# Substitutions in a nanobody directed at a GyrI-like protein

The binder covers a surface of helices, strands and loops on a GyrI-like domain-containing protein from a Chloroflexota bacterium. Aromatic and aliphatic side chains make up much of this surface, interspersed with polar groups. All structures and effects on binding described here are computed, and none is measured.

Target sequence: MTNDGLVRLDPIDVMYVRDVGSPGAEAFAELEAAVGLRGRRFYGVFDPRSARYRACVRRHQDDDPAGLGLRGATIAGGLYATERLRGDYDELIARIAPTFEAMVARHGGDPARPSIEFYRRHDEIVLYLPVSES

Starting nanobody: QVQLVESGGGVVQPGRSLRLSCAASGFTSSMDIIGWYRQAPGKQRELVASILVLYDLPNYADSVKGRFTISRDNSKNTMYLQMNSLKPEDTAVYYCAKREILNGIGGNTYWGQGTQVTVSS

Computed backbone of the complex, before any changes:
Amino acid sequence: MTNDGLVRLDPIDVMYVRDVGSPGAEAFAELEAAVGLRGRRFYGVFDPRSARYRACVRRHQDDDPAGLGLRGATIAGGLYATERLRGDYDELIARIAPTFEAMVARHGGDPARPSIEFYRRHDEIVLYLPVSES
Amino acid sequence: QVQLVESGGGVVQPGRSLRLSCAASGFTSSMDIIGWYRQAPGKQRELVASILVLYDLPNYADSVKGRFTISRDNSKNTMYLQMNSLKPEDTAVYYCAKREILNGIGGNTYWGQGTQVTVSS
């Protein structure tokens, strides 16, 4: 029997260019231009309270955000519902919103913490929805 | 095809009220943020009020908290901005917007054409 797709995440230190009102390829392209793609993990992070989105890259110990023209932040750890999407990139992108909708219907969500899109590979996206602990 | 049409703008004296409406047609989902932005001459467009539909969670700019109220009528695909205690600094073109916030990297923002609000004595 599955465990309902729940995981406990450690906090993730990240860097980002700026808060944006909407996600989109432009924000990620700017970030990629600043840090490159090799050995990097990219995240979309949406904060419901501020209604702001951040295109983020995981911060490595030797990164200097200010030197890169980037800002630092930490994605909160804790309990998350998770769904792994695999397949053709364009099809994966189209599945993001309906998958989050299903996760909220199943788990309720916790609007005090952000939702997370982990762009793990070109053919794999992992979604994390914060959930309240009992 | 998403289309947003604003209405309800006008010229009013300070201290009076207006109610703006935004009628949406085309695709509308529970995963969107729907809201109002404004742009005064020579200034950048700024958030006024929005609702994250999924959680029915409003967000207001500090300058309008306590005076403006955003609401929606799902049966008519219509969003409203009740603007009370209007001030001259509220003068701007007001835009309805729909933000595809949980579509990830593929998300877009759709804008209405705008409606003018002028607050002057």

Numbering is sequential along each chain and follows no antibody scheme. In the starting model, the binder's CDR1 loop reaches target Phe100 and Glu101, CDR2 gathers around target Pro48, and CDR3 extends from the target's Gly21 loop to its Phe28 and Tyr119. All three loops touch target Phe46. Each mutant is made from and compared with the reference, the best design so far, which is initially the starting nanobody.

1. With Met31 to Asn, Gly104 to Trp and Ile105 to Ala, the binder's predicted hold on the target loosens. In the reference, Met31 rests on target Phe100 and Glu101, Gly104 skims target Tyr53 and Glu117, and Ile105 sits among target Ala25, Phe28, Ile93 and Tyr119. The mutant cannot be placed reliably, and the effects of its substitutions cannot be separated.

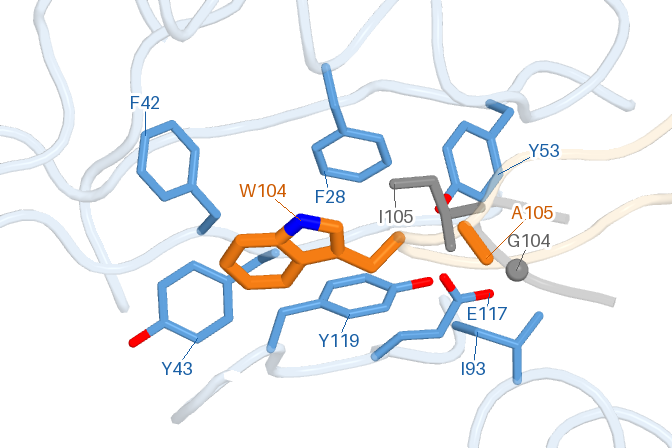
Gly104 to Trp and Ile105 to Ala are laid onto the reference pose near target Phe28, Tyr53 and Tyr119, with old side chains gray, new ones orange and target residues blue. Dashes in these pictures mark polar contacts in a single prediction; only those that persist from model to model count as bonds in the text.

2. According to the structural model, Ile105 to Ser decreases binding to the target. Isoleucine lies against the hydrophobic patch around target Phe28 and Ile93, while its backbone hydrogen-bonds to target Ala25 and Tyr119. No dependable complex emerges with serine, which is probably too small and polar for this patch.

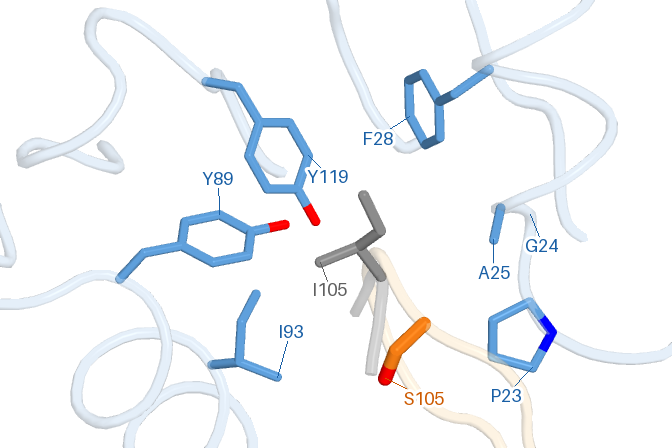
Ile105 to Ser is shown with target Ala25, Phe28, Ile93 and Tyr119.

3. The mutant combining Leu52 to Phe, Leu57 to Ile and Ile101 to Val is predicted to be strongly affinity-enhancing and becomes the reference. Phe52 keeps leucine's contacts with target Phe46 and Pro48, rings that may suit an aromatic partner. Ile57 retains target Pro48 and adds Arg49, while Val101 retains target Phe46 and releases Pro23. Binder Ile105 loses its backbone hydrogen bond to target Ala25. This mutant alone does not show which substitution matters.

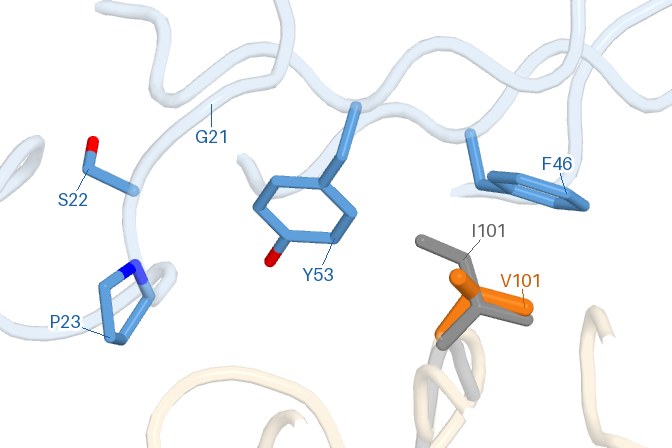
Ile101 to Val appears beside target Pro23, Phe46 and Tyr53.

4. With Leu102 to Val, the modelled hold on the target weakens. Leucine contacts target Phe46 and Phe100 and forms a backbone hydrogen bond with target Ala97, whereas valine only grazes target Ile96 and Ala97. Branching next to the backbone may disfavor the loop shape that this bond requires.

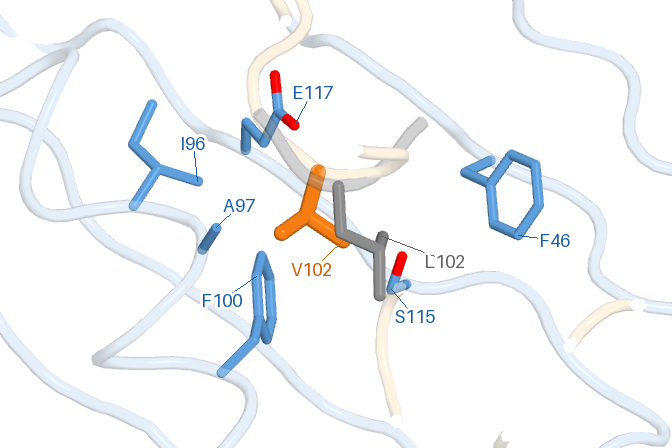
Leu102 to Val is drawn with target Phe46, Ala97 and Phe100.

5. In the model, Ile105 to Leu reduces binding. Leucine meets target Ile93 but gives up isoleucine's contacts with target Ala25, Phe28 and Tyr119, including the backbone hydrogen bond to Tyr119. Binder Tyr55 also trades target Gly109 for target Val104. Since the two side chains are isomers, this patch appears to select for shape as well as hydrophobicity.

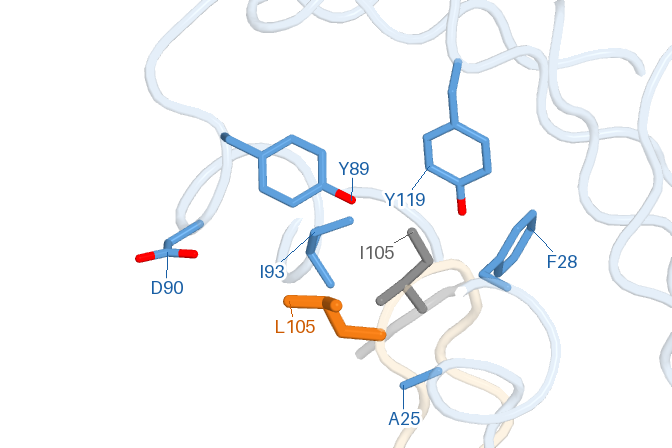
Ile105 to Leu is shown among target Ala25, Phe28, Ile93 and Tyr119.

6. The Val101 to Ile mutant is predicted to be affinity-preserving, and the reference keeps valine. Isoleucine adds target Pro23 and Tyr53 to the existing Phe46 contact without evident benefit. Because this restores the starting residue, the gain in mutant 3 probably comes from binder Phe52, Ile57 or both.

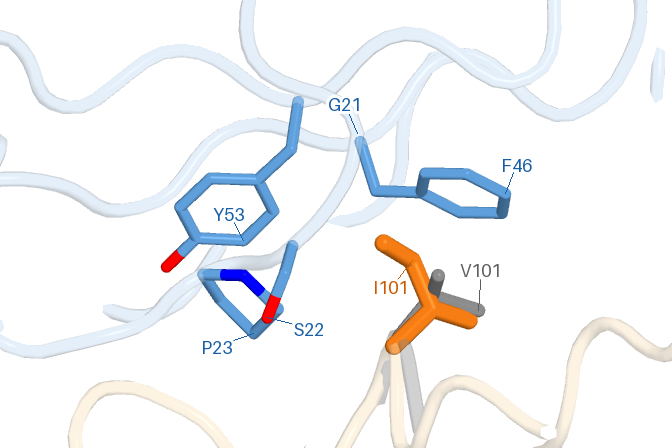
Val101 to Ile appears with target Pro23, Phe46 and Tyr53.

7. With Gly104 to Leu, the computed hold loosens sharply. Glycine's backbone hydrogen bond to target Glu117 gives way to one with target Ala25, and leucine settles against target Phe28, Tyr89 and Tyr119. Binder Ile105 loses target Tyr119, suggesting that leucine competes for its neighbor's site. At target Glu101, binder Met31 loses contact while Ser30 gains a backbone hydrogen bond.

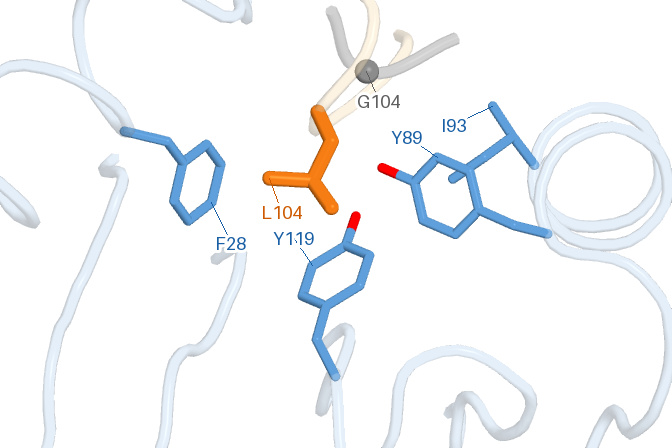
Gly104 to Leu is shown near target Phe28, Tyr89 and Tyr119, with the reference laid onto the mutant's pose.

8. According to the model, Phe52 to Trp greatly decreases binding. Phenylalanine lies against target Phe46 and Pro48, but the tryptophan mutant has no reliable bound arrangement. The double ring is plausibly too bulky for a space that accepts leucine or phenylalanine.

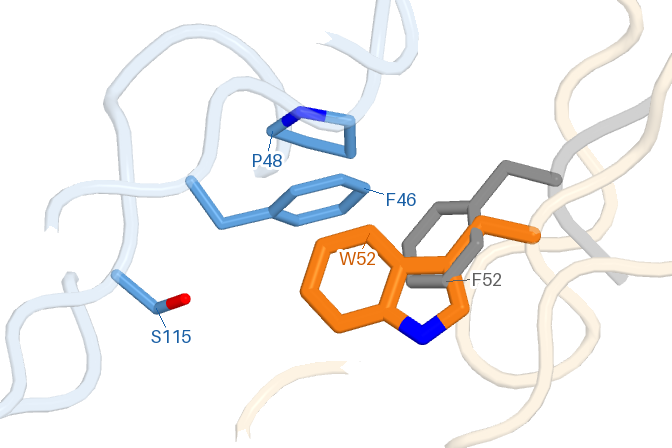
Phe52 to Trp is drawn beside target Phe46, Pro48 and Ser115.

9. The Gly104 to Ser mutant is predicted to be affinity-lowering. Serine makes only glancing contacts, the backbone hydrogen bond to target Glu117 disappears, and binder Ile105 again loses target Tyr119. Even a small side chain seems disruptive here, perhaps through crowding or because the loop needs backbone angles most accessible to glycine.

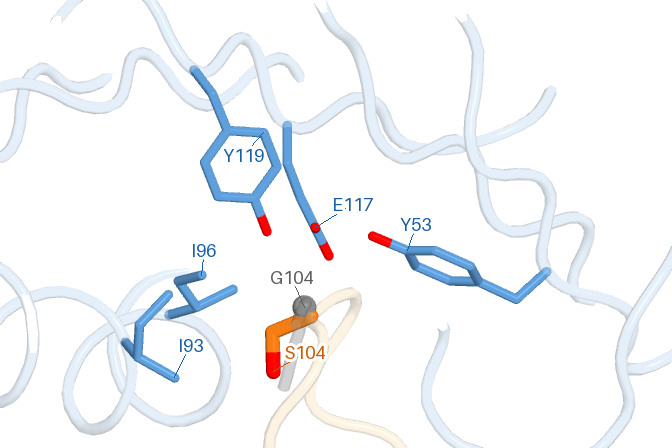
Gly104 to Ser appears near target Tyr53, Glu117 and Tyr119.

10. With Leu102 to Gly, the predicted hold tightens, and this mutant becomes the reference. Glycine gives up target Phe46 and Phe100 but keeps the backbone hydrogen bond to target Ala97, which valine loses. Binder Ser29 and the Ser30 backbone also gain hydrogen bonds to target Glu101. Backbone placement therefore seems to matter more at position 102 than side-chain burial.

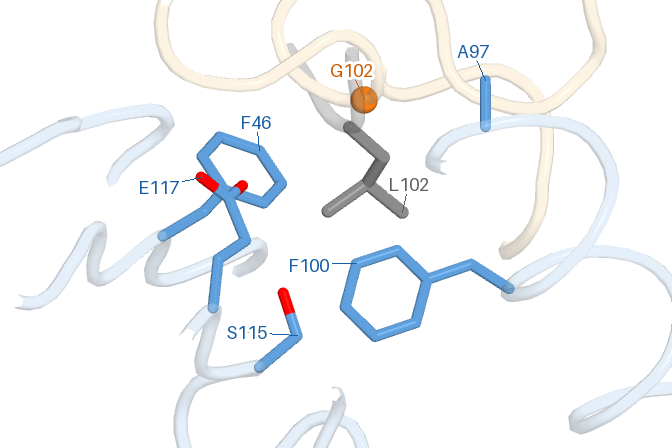
Leu102 to Gly is shown with target Phe46, Ala97 and Phe100.

11. In the structural model, Arg99 to Ser leaves binding essentially unaffected, so arginine stays. Serine keeps the hydrogen bond to the backbone of target Gly21, loses that to Ala51, and leans on target Ser22 instead of Gly21. Binder Gly104 gains a backbone hydrogen bond with target Gly24, while binder Tyr55 leaves target Gly109. These exchanges may roughly cancel.

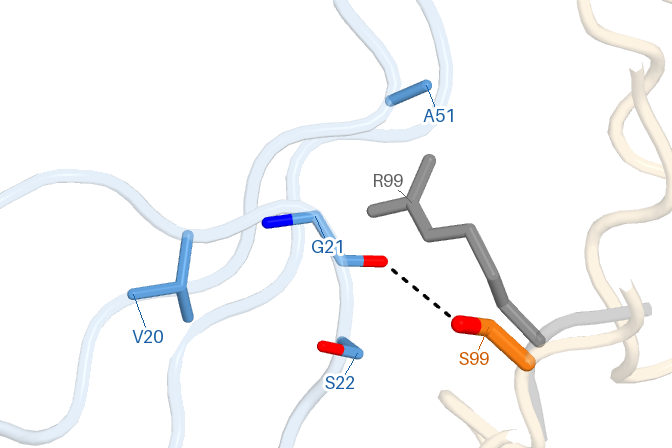
Arg99 to Ser is drawn with target Gly21, Ser22 and Ala51.

12. The mutant carrying Tyr55 to Thr, Arg99 to Thr and Gly104 to Met is computed to be strongly affinity-lowering. In the reference, Tyr55 spans target Pro48, Gly109 and Pro111, Arg99 bonds to the target backbone, and Gly104 lies close to target Glu117. The mutant's placement is uncertain. Methionine is a plausible cause, given mutants 7 and 9, but its effect is not isolated.

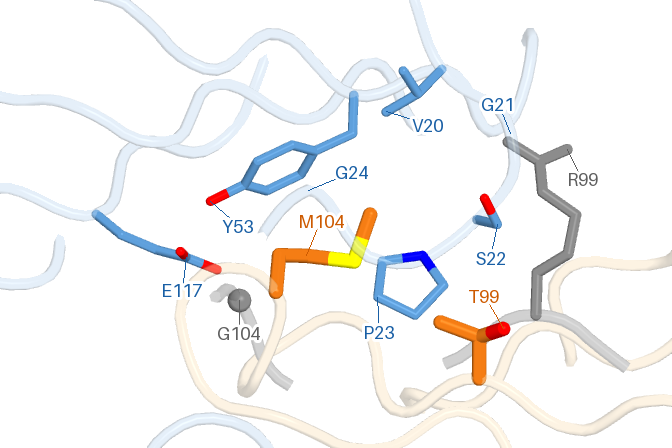
Gly104 to Met and Arg99 to Thr appear with target Gly21, Pro23, Tyr53 and Glu117.

13. With Asp32 to Tyr, the modelled hold slackens. Neither residue touches the target consistently, so direct contacts do not explain the result. The effect may be indirect, since binder Ser29 loses its hydrogen bond to target Glu101, although binder Tyr55 gains contact with target Val104.

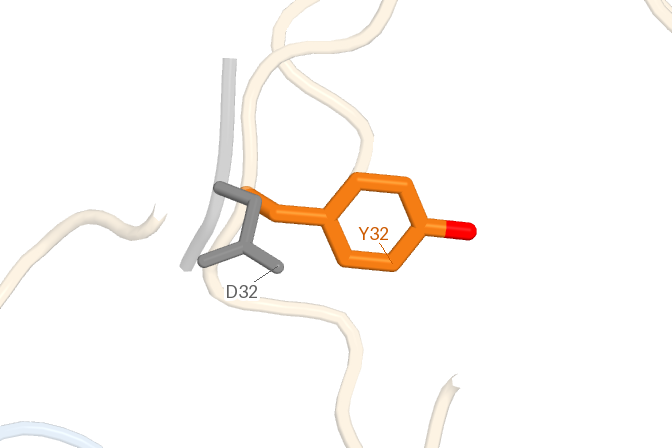
Asp32 to Tyr is shown with no target residue close enough to draw.

14. According to the model, Ile33 to Val increases binding, and the mutant becomes the reference. Both residues contact target Phe46 and Ala51, so the gain involves no new partner. The slightly smaller valine may simply fit more comfortably.

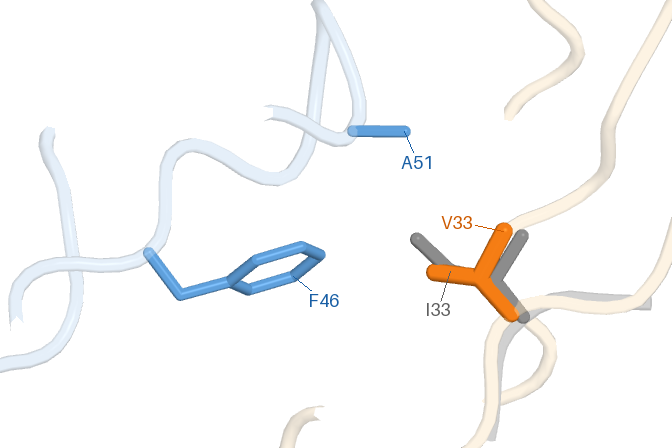
Ile33 to Val is drawn beside target Phe46 and Ala51.

15. The mutant with Tyr55 to Gln, Arg99 to Lys and Ile105 to Glu is predicted to have much lower affinity and yields no trustworthy complex. It removes the ring that lies against target Pro48 and Pro111, alters the group bonding to target Gly21 and Ala51, and puts a charge where isoleucine meets target Phe28 and Ile93. Burying that charge is probably costly, though each substitution could contribute.

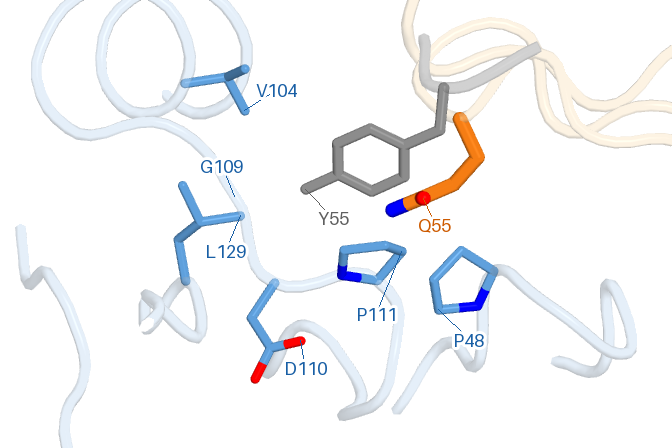
Tyr55 to Gln is laid onto the reference pose near target Pro48, Gly109 and Pro111.

16. With Phe52 to Leu, Gly104 to Glu and Ile105 to Ala, the predicted hold loosens greatly. The mutant's position is unresolved, so any explanation rests on the reference contacts. Leucine removes the ring beside target Phe46 and Pro48, glutamate could crowd or repel target Glu117, and alanine is likely too short for the target's Phe28 patch. Their separate shares are unknown.

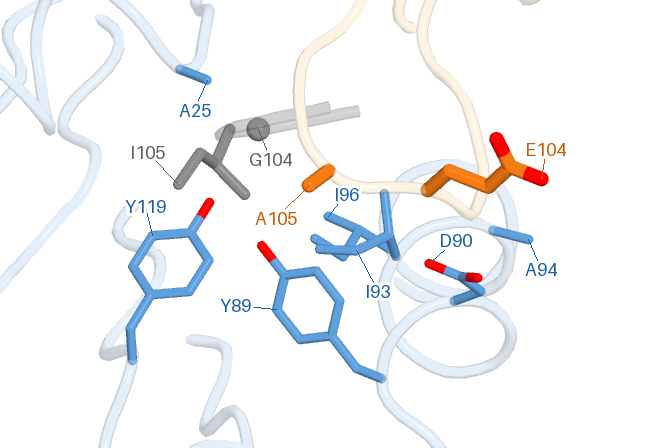
Ile105 to Ala and Gly104 to Glu are laid onto the reference pose near target Ala25, Ile93 and Tyr119.

17. In the model, Leu54 to Val, Val101 to Leu and Asn103 to Phe together decrease binding substantially. Val54 keeps target Val104, and Leu101 keeps target Phe46 but loses Pro23. Where asparagine only brushes the target, Phe103 engages target Phe46, Tyr53, Ile96, Phe100 and Glu117. New backbone hydrogen bonds link binder Phe103 to target Tyr53 and binder Gly104 to target Gly24. However, binder Gly102 loses its bond to target Ala97, and Ile105 loses its packing against target Ala25 and its bond to Tyr119. The new contacts may displace more valuable ones, although no single substitution can be blamed.

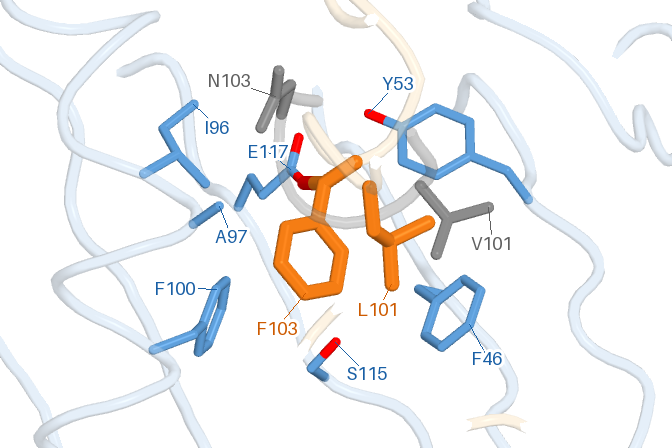
Asn103 to Phe and Val101 to Leu appear among target Phe46, Tyr53, Ile96 and Phe100.

The best design overall is mutant 14, which has a confidently modelled interface and is predicted to bind far better than the start. It carries Ile33 to Val, Leu52 to Phe, Leu57 to Ile, Ile101 to Val and Leu102 to Gly.

Final nanobody: QVQLVESGGGVVQPGRSLRLSCAASGFTSSMDVIGWYRQAPGKQRELVASIFVLYDIPNYADSVKGRFTISRDNSKNTMYLQMNSLKPEDTAVYYCAKREVGNGIGGNTYWGQGTQVTVSS

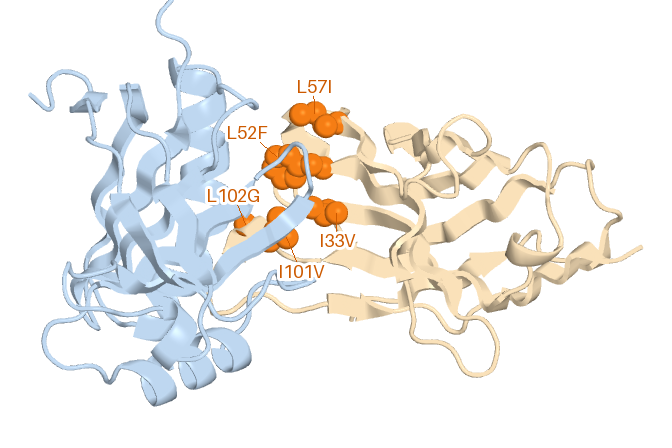
The final complex is shown with the target pale blue, the binder pale orange and the side chains that differ from the start as orange spheres.

The predictions favor a CDR3 that brings its backbone close to this target. Binder position 105 is best served by isoleucine, seated among target Ala25, Phe28, Ile93 and Tyr119. Glycine is preferred at 104 and also at 102, where the backbone bonds to target Ala97. Binder position 101 accepts valine or isoleucine, and 99 accepts arginine or serine as a hydrogen-bond donor to target Gly21.

Around target Phe46 and Pro48, the predictions favor hydrophobic side chains of closely matched size: valine at binder position 33 and phenylalanine at 52, the latter introduced together with isoleucine at 57. Binder Leu54 and Tyr55 cover target Val104 and Pro111, while binder Ser29, Ser30 and Met31 engage target Glu101. The changes to avoid, by these predictions, are a side chain at binder position 104, a small polar or differently branched residue at 105, valine at 102, tryptophan at 52 and tyrosine at 32.